Interface mutations in a minibinder designed against a CDGSH iron-binding protein

The starting design was an 87-residue minibinder that rested its first two helices against an iron-binding zinc finger CDGSH type domain-containing protein from Armatimonadota. All complexes described here were computed, and the binding outcomes drawn from them are predictions rather than measurements.

Target sequence, possibly a single domain of the protein: MSDTAQVKVTVYDDGPIEIEGAVTLVDENGNVLPSDTGESIFLCRCGASVDKPFCDGSHHDCSFKSKLTA

Starting binder sequence: SEDEEFFRRVREVLRRRGPEYYDGLWILARMLRMARRELRRRPEPRIIFRAGGFSADFVVTRDSIAEAIARAFGKKYPDVVEEAMRN

Predicted structure:
Amino acid sequence: MSDTAQVKVTVYDDGPIEIEGAVTLVDENGNVLPSDTGESIFLCRCGASVDKPFCDGSHHDCSFKSKLTA
Amino acid sequence: SEDEEFFRRVREVLRRRGPEYYDGLWILARMLRMARRELRRRPEPRIIFRAGGFSADFVVTRDSIAEAIARAFGKKYPDVVEEAMRN
């Protein structure tokens, strides 16, 4: 199987999802979303970002709580 | 590039220091995203955002992205920026 690149996804407690690696973000219609970070992409988990799907720090303002670690 | 290497070192320092520094990771990415997006529109954009206990208000140019972000980011994380610069 040709697994030529590794993408790492990290889910932060009380915070966003980080994607490291070369990925293409698309909407439900297949349109490519510009990410512009060049290195890591941080996606909203809290639902409150005003720049969805990207994290803008709103998880702090809404006191978002979600733990994935014990 | 030298700028990309600097930001990579900053992220390494943040991860090594542990969970209380993890906010720095999305903050850095946000500052870069906003700066790069605005530079496509204007030559000297002013970048303003606030999130919880962090705020940023700085001007960036195409030739000063790393310097401007390091200065603004270093207001909250001065030791992280200093360590990243020494490598």

On the binder's first helix, Arg11 and Arg15 formed salt bridges with target glutamates. On its second, Tyr22, Leu25, Trp26 and Ala29 covered a surface that included target Tyr12, Pro16 and Phe42, while Asp23 met target His60. Further along, binder Arg30, Arg33 and Arg37 converged on target Asp51.

The first candidate combined the binder mutations Phe7Leu, Arg36Glu and Arg40Met. Phe7 had grazed target Glu39, Arg36 had grazed target Asp36 and Thr37, and Arg40 had no stable partner. Modeling suggested that the binder lost affinity, and it could not be placed reliably on the target. A glutamate near target Asp36 may have been repelled, although the mutations were not separated.

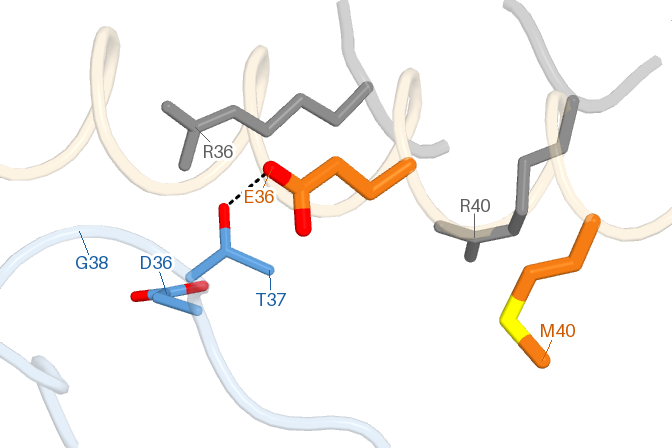
Arg36Glu and Arg40Met near target Asp36, Thr37 and Gly38, with old side chains in gray, new ones in orange and target residues in blue. The close-ups each come from a single predicted structure, whose polar contacts are dashed; a bond that most other predictions lack is treated as absent in the text.

Asp23Gly, paired with Arg40Met, removed a side chain that had lain against target His60 and hydrogen-bonded to it. Our calculations indicated that the pair disfavored complex formation, leaving no dependable pose. Glycine may have both given up that packing and loosened the second helix, though the methionine could have contributed.

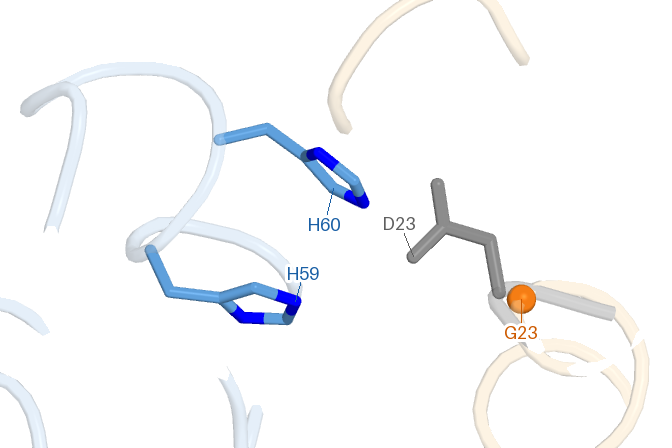
Asp23Gly beside target His59 and His60.

Ala29Arg and Arg40Asn were introduced together in the second helix, where Ala29 had sat against target Phe42. Predicted affinity was sharply reduced, and the binder's position became uncertain. The likeliest explanation was that a long, charged side chain could not fit a space suited to a methyl group, but Ala29Arg was not tested alone.

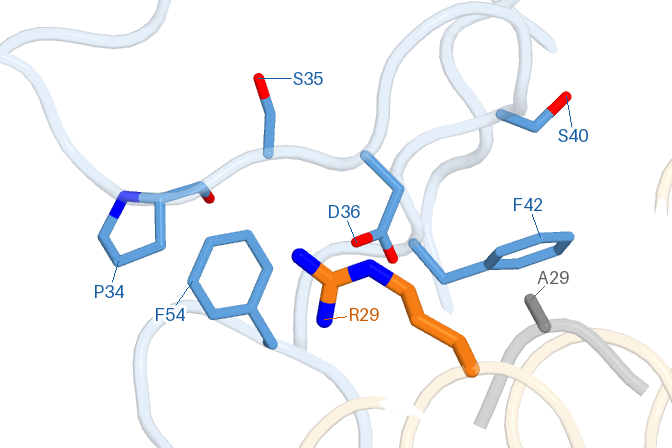
Ala29Arg among target Pro34, Ser35, Asp36, Ser40, Phe42 and Phe54.

Gly52Asn altered a binder loop that had brushed target His60 and Asp61. Modeling suggested that the binder retained about the same affinity, and the mutation was not kept. The asparagine settled against target His60, while binder Leu25 lost contact with target Tyr12, so a gain and a loss may have offset each other.

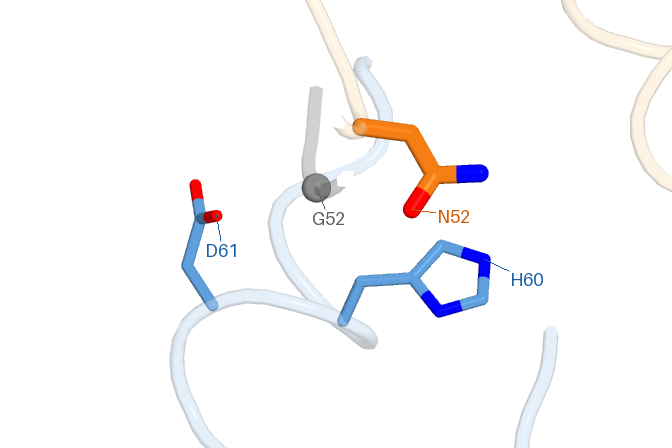
Gly52Asn near target His60 and Asp61.

Arg11Asp reversed the charge of the first-helix residue that had formed a salt bridge with target Glu39. Our calculations indicated that this disfavored complex formation. No reliable pose emerged, but a carboxylate facing the target's glutamate would plausibly have turned attraction into repulsion.

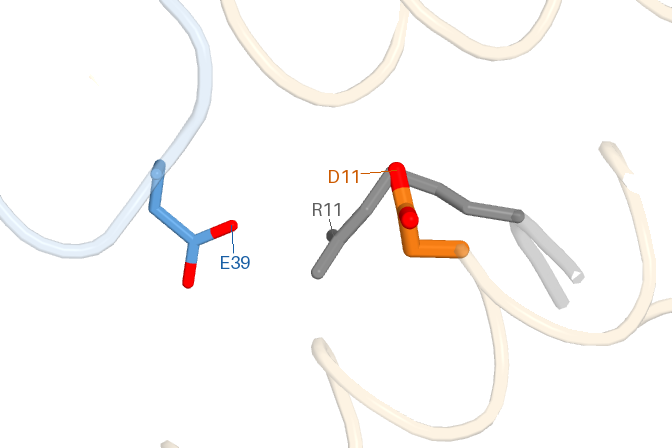
Arg11Asp opposite target Glu39.

Tyr22Gln and Arg36Pro changed both ends of the second helix's binding face. Tyr22 had leaned on target Tyr12, and Arg36 had just reached target Asp36 and Thr37. Computed affinity was reduced, with no well-defined arrangement of the complex. Lost aromatic packing, a helix distorted by proline, or both could have been responsible.

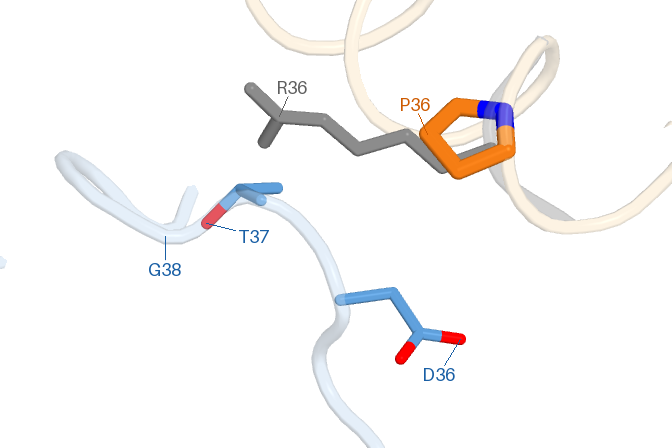
Arg36Pro, laid onto the earlier design's pose, near target Asp36, Thr37 and Gly38.

The next candidate carried Arg30His and Arg40His. Arg30 had formed a salt bridge with target Asp51 and rested against target Asp56, whereas Arg40 was unengaged. Modeling suggested that the binder roughly retained its affinity, and the working design stayed as it was. His30 preserved the packing but not the salt bridge. New contacts may have compensated: binder Phe7 met target Glu39, Arg33 hydrogen-bonded to the backbone of target Cys55, and Arg36 paired with target Asp36.

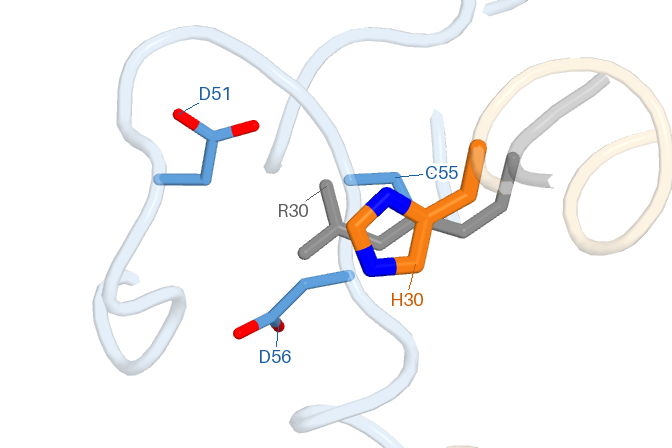
Arg30His beside target Asp51, Cys55 and Asp56.

Leu25Ile exchanged the second-helix leucine lying against target Tyr12 and Phe42 for its isomer. Our calculations indicated that the mutation disfavored complex formation, and its contacts could not be assigned with confidence. Isoleucine is similarly hydrophobic but branches closer to the backbone, which suggested that this aromatic surface was sensitive to side-chain shape.

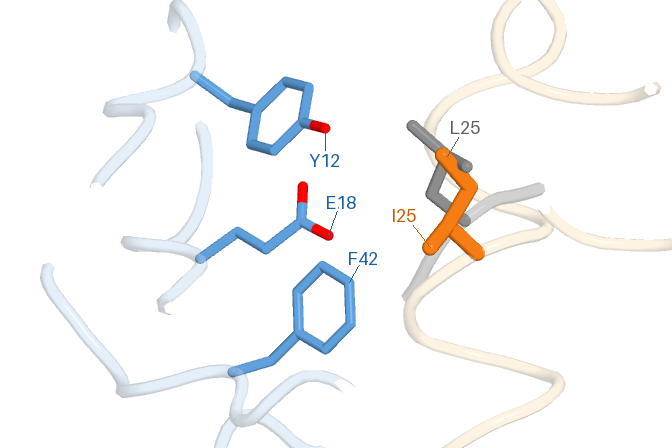
Leu25Ile with target Tyr12, Glu18 and Phe42.

Arg36Lys conserved the positive charge at a position that had lightly touched target Asp36 and Thr37. Predicted affinity was essentially unchanged, and the mutation was not adopted. The lysine only skimmed target Thr37, consistent with a peripheral site where either basic residue would serve.

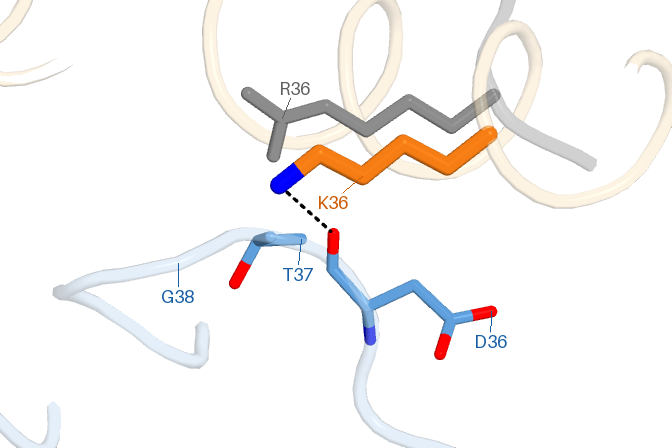
Arg36Lys near target Asp36, Thr37 and Gly38.

Arg37His replaced another of the second-helix arginines paired with target Asp51. Modeling suggested that the binder retained similar affinity, so Arg37 remained in the working design. The histidine made no lasting contact with the target. The salt bridge was probably dispensable because binder Arg30 and Arg33 still engaged the same aspartate.

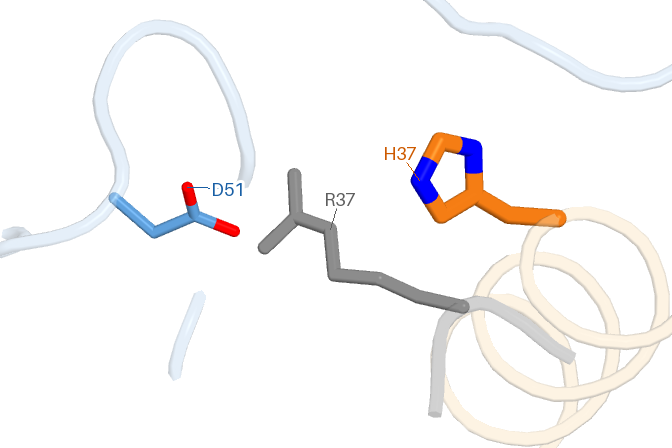
Arg37His near target Asp51.

Trp26Ser substituted a small polar residue for the indole that had spanned target Pro16, Phe42, Cys55, Gly57 and His59. Our calculations indicated that this strongly disfavored complex formation, and they yielded no trustworthy pose. Serine could cover little of that surface, implying that the tryptophan was a principal anchor.

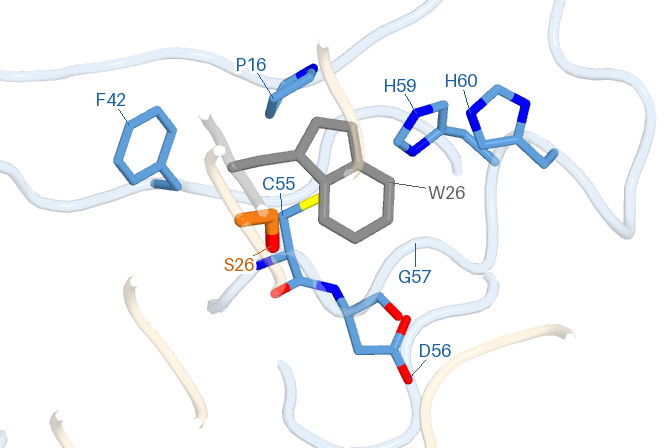
Trp26Ser among target Pro16, Phe42, Cys55, Asp56, Gly57, His59 and His60.

Leu32Met changed a second-helix residue that had no consistent contact with the target. Predicted affinity improved, and this candidate became the working design. The methionine made only glancing contact with target Asp36. Its longer, flexible side chain may have accommodated that loop better, but so light a contact did not fully explain the gain.

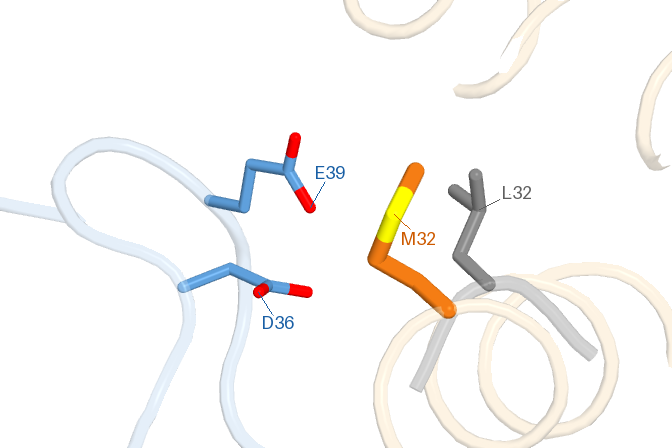
Leu32Met near target Asp36 and Glu39.

On the Met32 background, Arg30Leu and Arg37Phe replaced two partners of target Asp51 with hydrophobic residues; Arg30 had also contacted target Asp56. Modeling suggested that the binder suffered a large loss of affinity and no longer had a clear placement. Histidine had been tolerated at each position separately, so the cost may have come from removing both charges at once or from surrounding the aspartate with nonpolar groups.

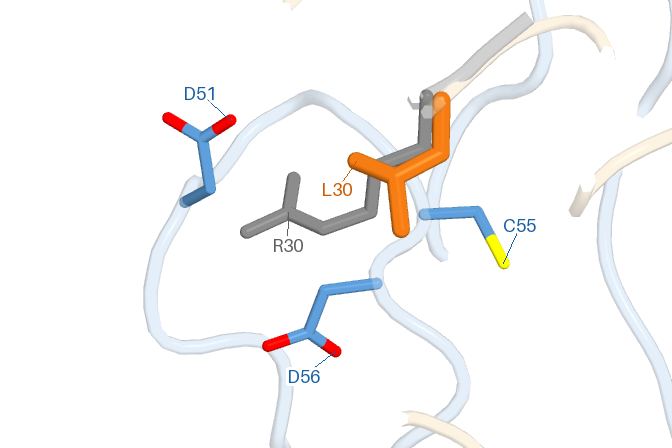
Arg30Leu beside target Asp51, Cys55 and Asp56.

Leu28Phe enlarged a second-helix residue with no stable target partner. Our calculations indicated that it disfavored complex formation in this background, and the candidate was set aside. The phenylalanine likewise stayed off the target, while binder Arg15 gained packing against target Glu20 and Arg36 gained a salt bridge with target Glu39. These contacts did not account for the decline.

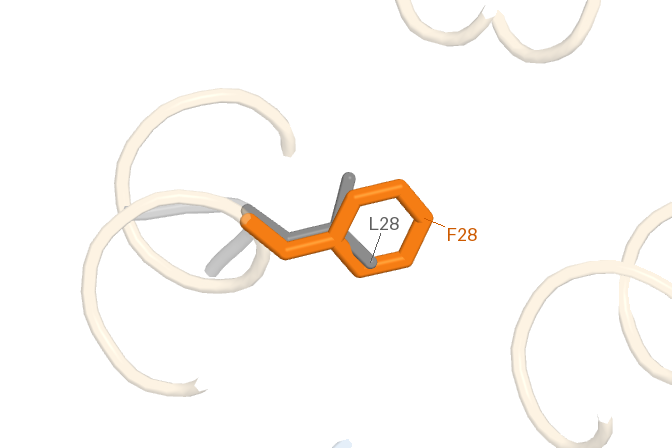
Leu28Phe, with no target residue close enough to be drawn.

Arg11Tyr was combined with Pro45Ala in the binder's first strand. In the working design, Arg11 by then only grazed target Glu39 and Ser40, and Pro45 had no regular contact. Computed affinity improved, and both mutations were carried forward. Tyr11 lay against target Phe42, whereas Ala45 remained unengaged. The tyrosine plausibly extended the aromatic interface without the repulsion expected of aspartate, although an effect of Ala45 on the fold could not be excluded.

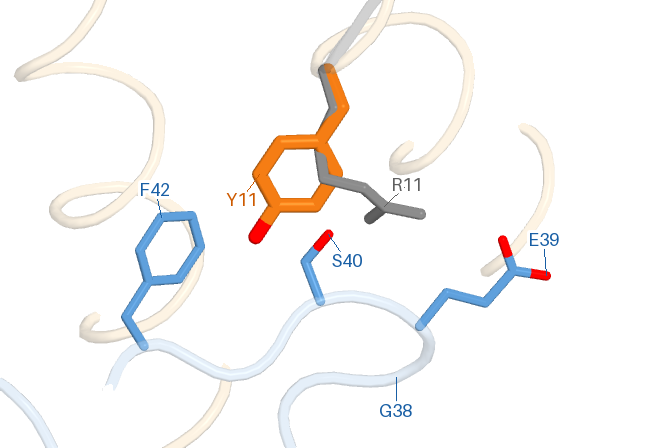
Arg11Tyr with target Gly38, Glu39, Ser40 and Phe42.

Glu2Ser and Val13Ile in the first helix were tested with Arg41Thr in the second. None of the original residues had held a target contact. Modeling suggested that the binder lost affinity, and the working design was left unchanged. The replacements formed no stable contacts either, but binder Trp26 parted from target His60, and Arg33 lost its hydrogen bond to the backbone of target Ser35 and its salt bridge with target Asp36. This pointed to an indirect shift in how the helices sat.

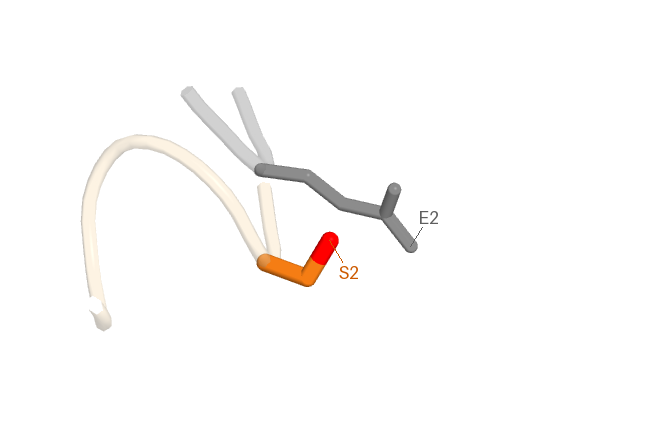
Glu2Ser, with no target residue near enough to appear.

Arg33Pro and Arg40Ala altered the second helix. In the working design, Arg33 hydrogen-bonded to the backbone of target Pro34 and Ser35, lay along target Ser35, Asp36 and Phe54, and bridged target Asp36 and Asp51. Arg40 had also come to pair with target Asp36. Predicted affinity was greatly reduced, and no pose could be relied on. Removal of this polar network and disruption of the helix by proline were both likely causes.

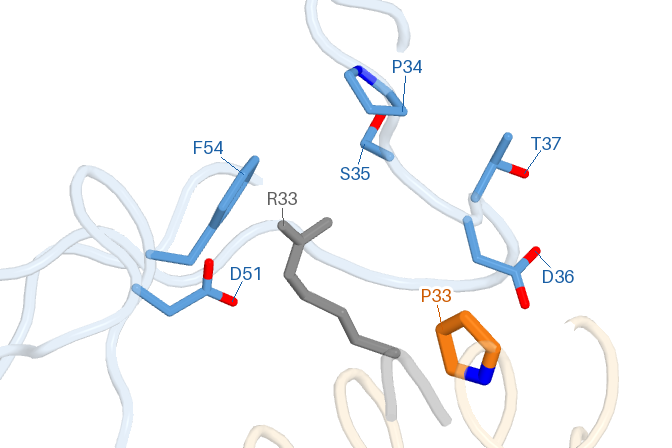
Arg33Pro among target Pro34, Ser35, Asp36, Thr37, Asp51 and Phe54.

Another candidate brought together Glu2Ser, Val13Ile and Leu28Phe, all at positions without sustained target contact. Our calculations indicated that the combination favored complex formation, and it became the working design. The new side chains remained unengaged. Binder Tyr11 gained a hydrogen bond to the backbone of target Thr37, while Asp23 lost its hydrogen bond to target His60 and Trp26 lost packing against target Phe42 and His60. These shifts did not readily explain the gain. Each mutation had earlier appeared in a candidate that fared worse, suggesting that their effects depended on the surrounding sequence.

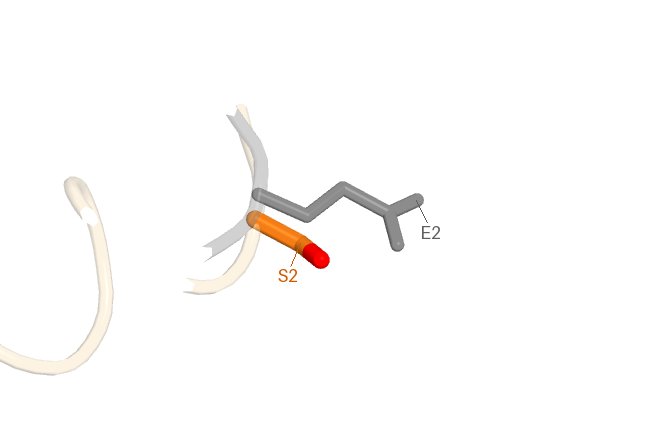
Glu2Ser in this candidate, with no target residue within drawing range.

The best design overall thus carried Glu2Ser, Arg11Tyr, Val13Ile, Leu28Phe, Leu32Met and Pro45Ala. It was predicted to bind far better than the starting design, and its interface was modeled with confidence.

Final binder sequence: SSDEEFFRRVYEILRRRGPEYYDGLWIFARMMRMARRELRRRPEARIIFRAGGFSADFVVTRDSIAEAIARAFGKKYPDVVEEAMRN

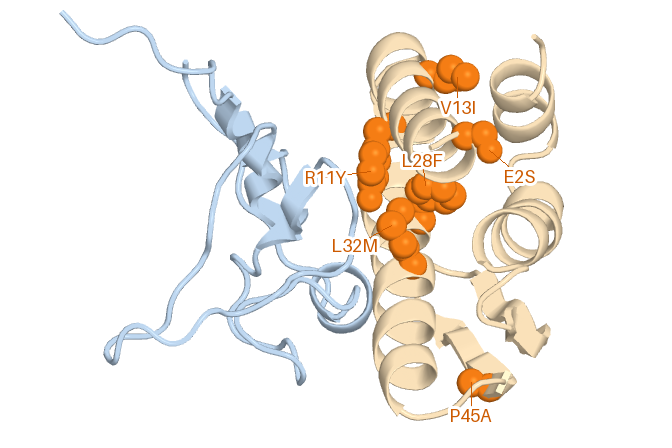
The whole final complex, with the target in pale blue, the binder in pale orange and side chains that differ from the start as orange spheres.

Taken together, the predictions favored a closely fitted hydrophobic center. Binder Trp26 supplied a large ring over target Pro16, Cys55, Gly57 and His59. Binder Tyr22, Leu25, the small Ala29 and Tyr11 together covered target Tyr12 and Phe42, and methionine was preferred to leucine at binder position 32, beside target Asp36 and Thr37. Single mutations supported the choices at positions 25, 26 and 32, whereas the others rested on contacts and combined changes.

Around that center, the predictions favored positive side chains facing the target's acids: binder Arg15 against target Glu18 and Glu20, and Arg30, Arg33, Arg37 and Arg40 around target Asp36 and Asp51. Arg33 was the most extensively engaged, while Arg30 or Arg37 could individually give way to histidine. The binder changes to avoid, several of them seen only in combination, were acidic residues at positions 11 and 36, a small residue at 26, a bulky one at 29, isoleucine at 25, nonpolar residues at both 30 and 37, and glycine or proline within the second helix.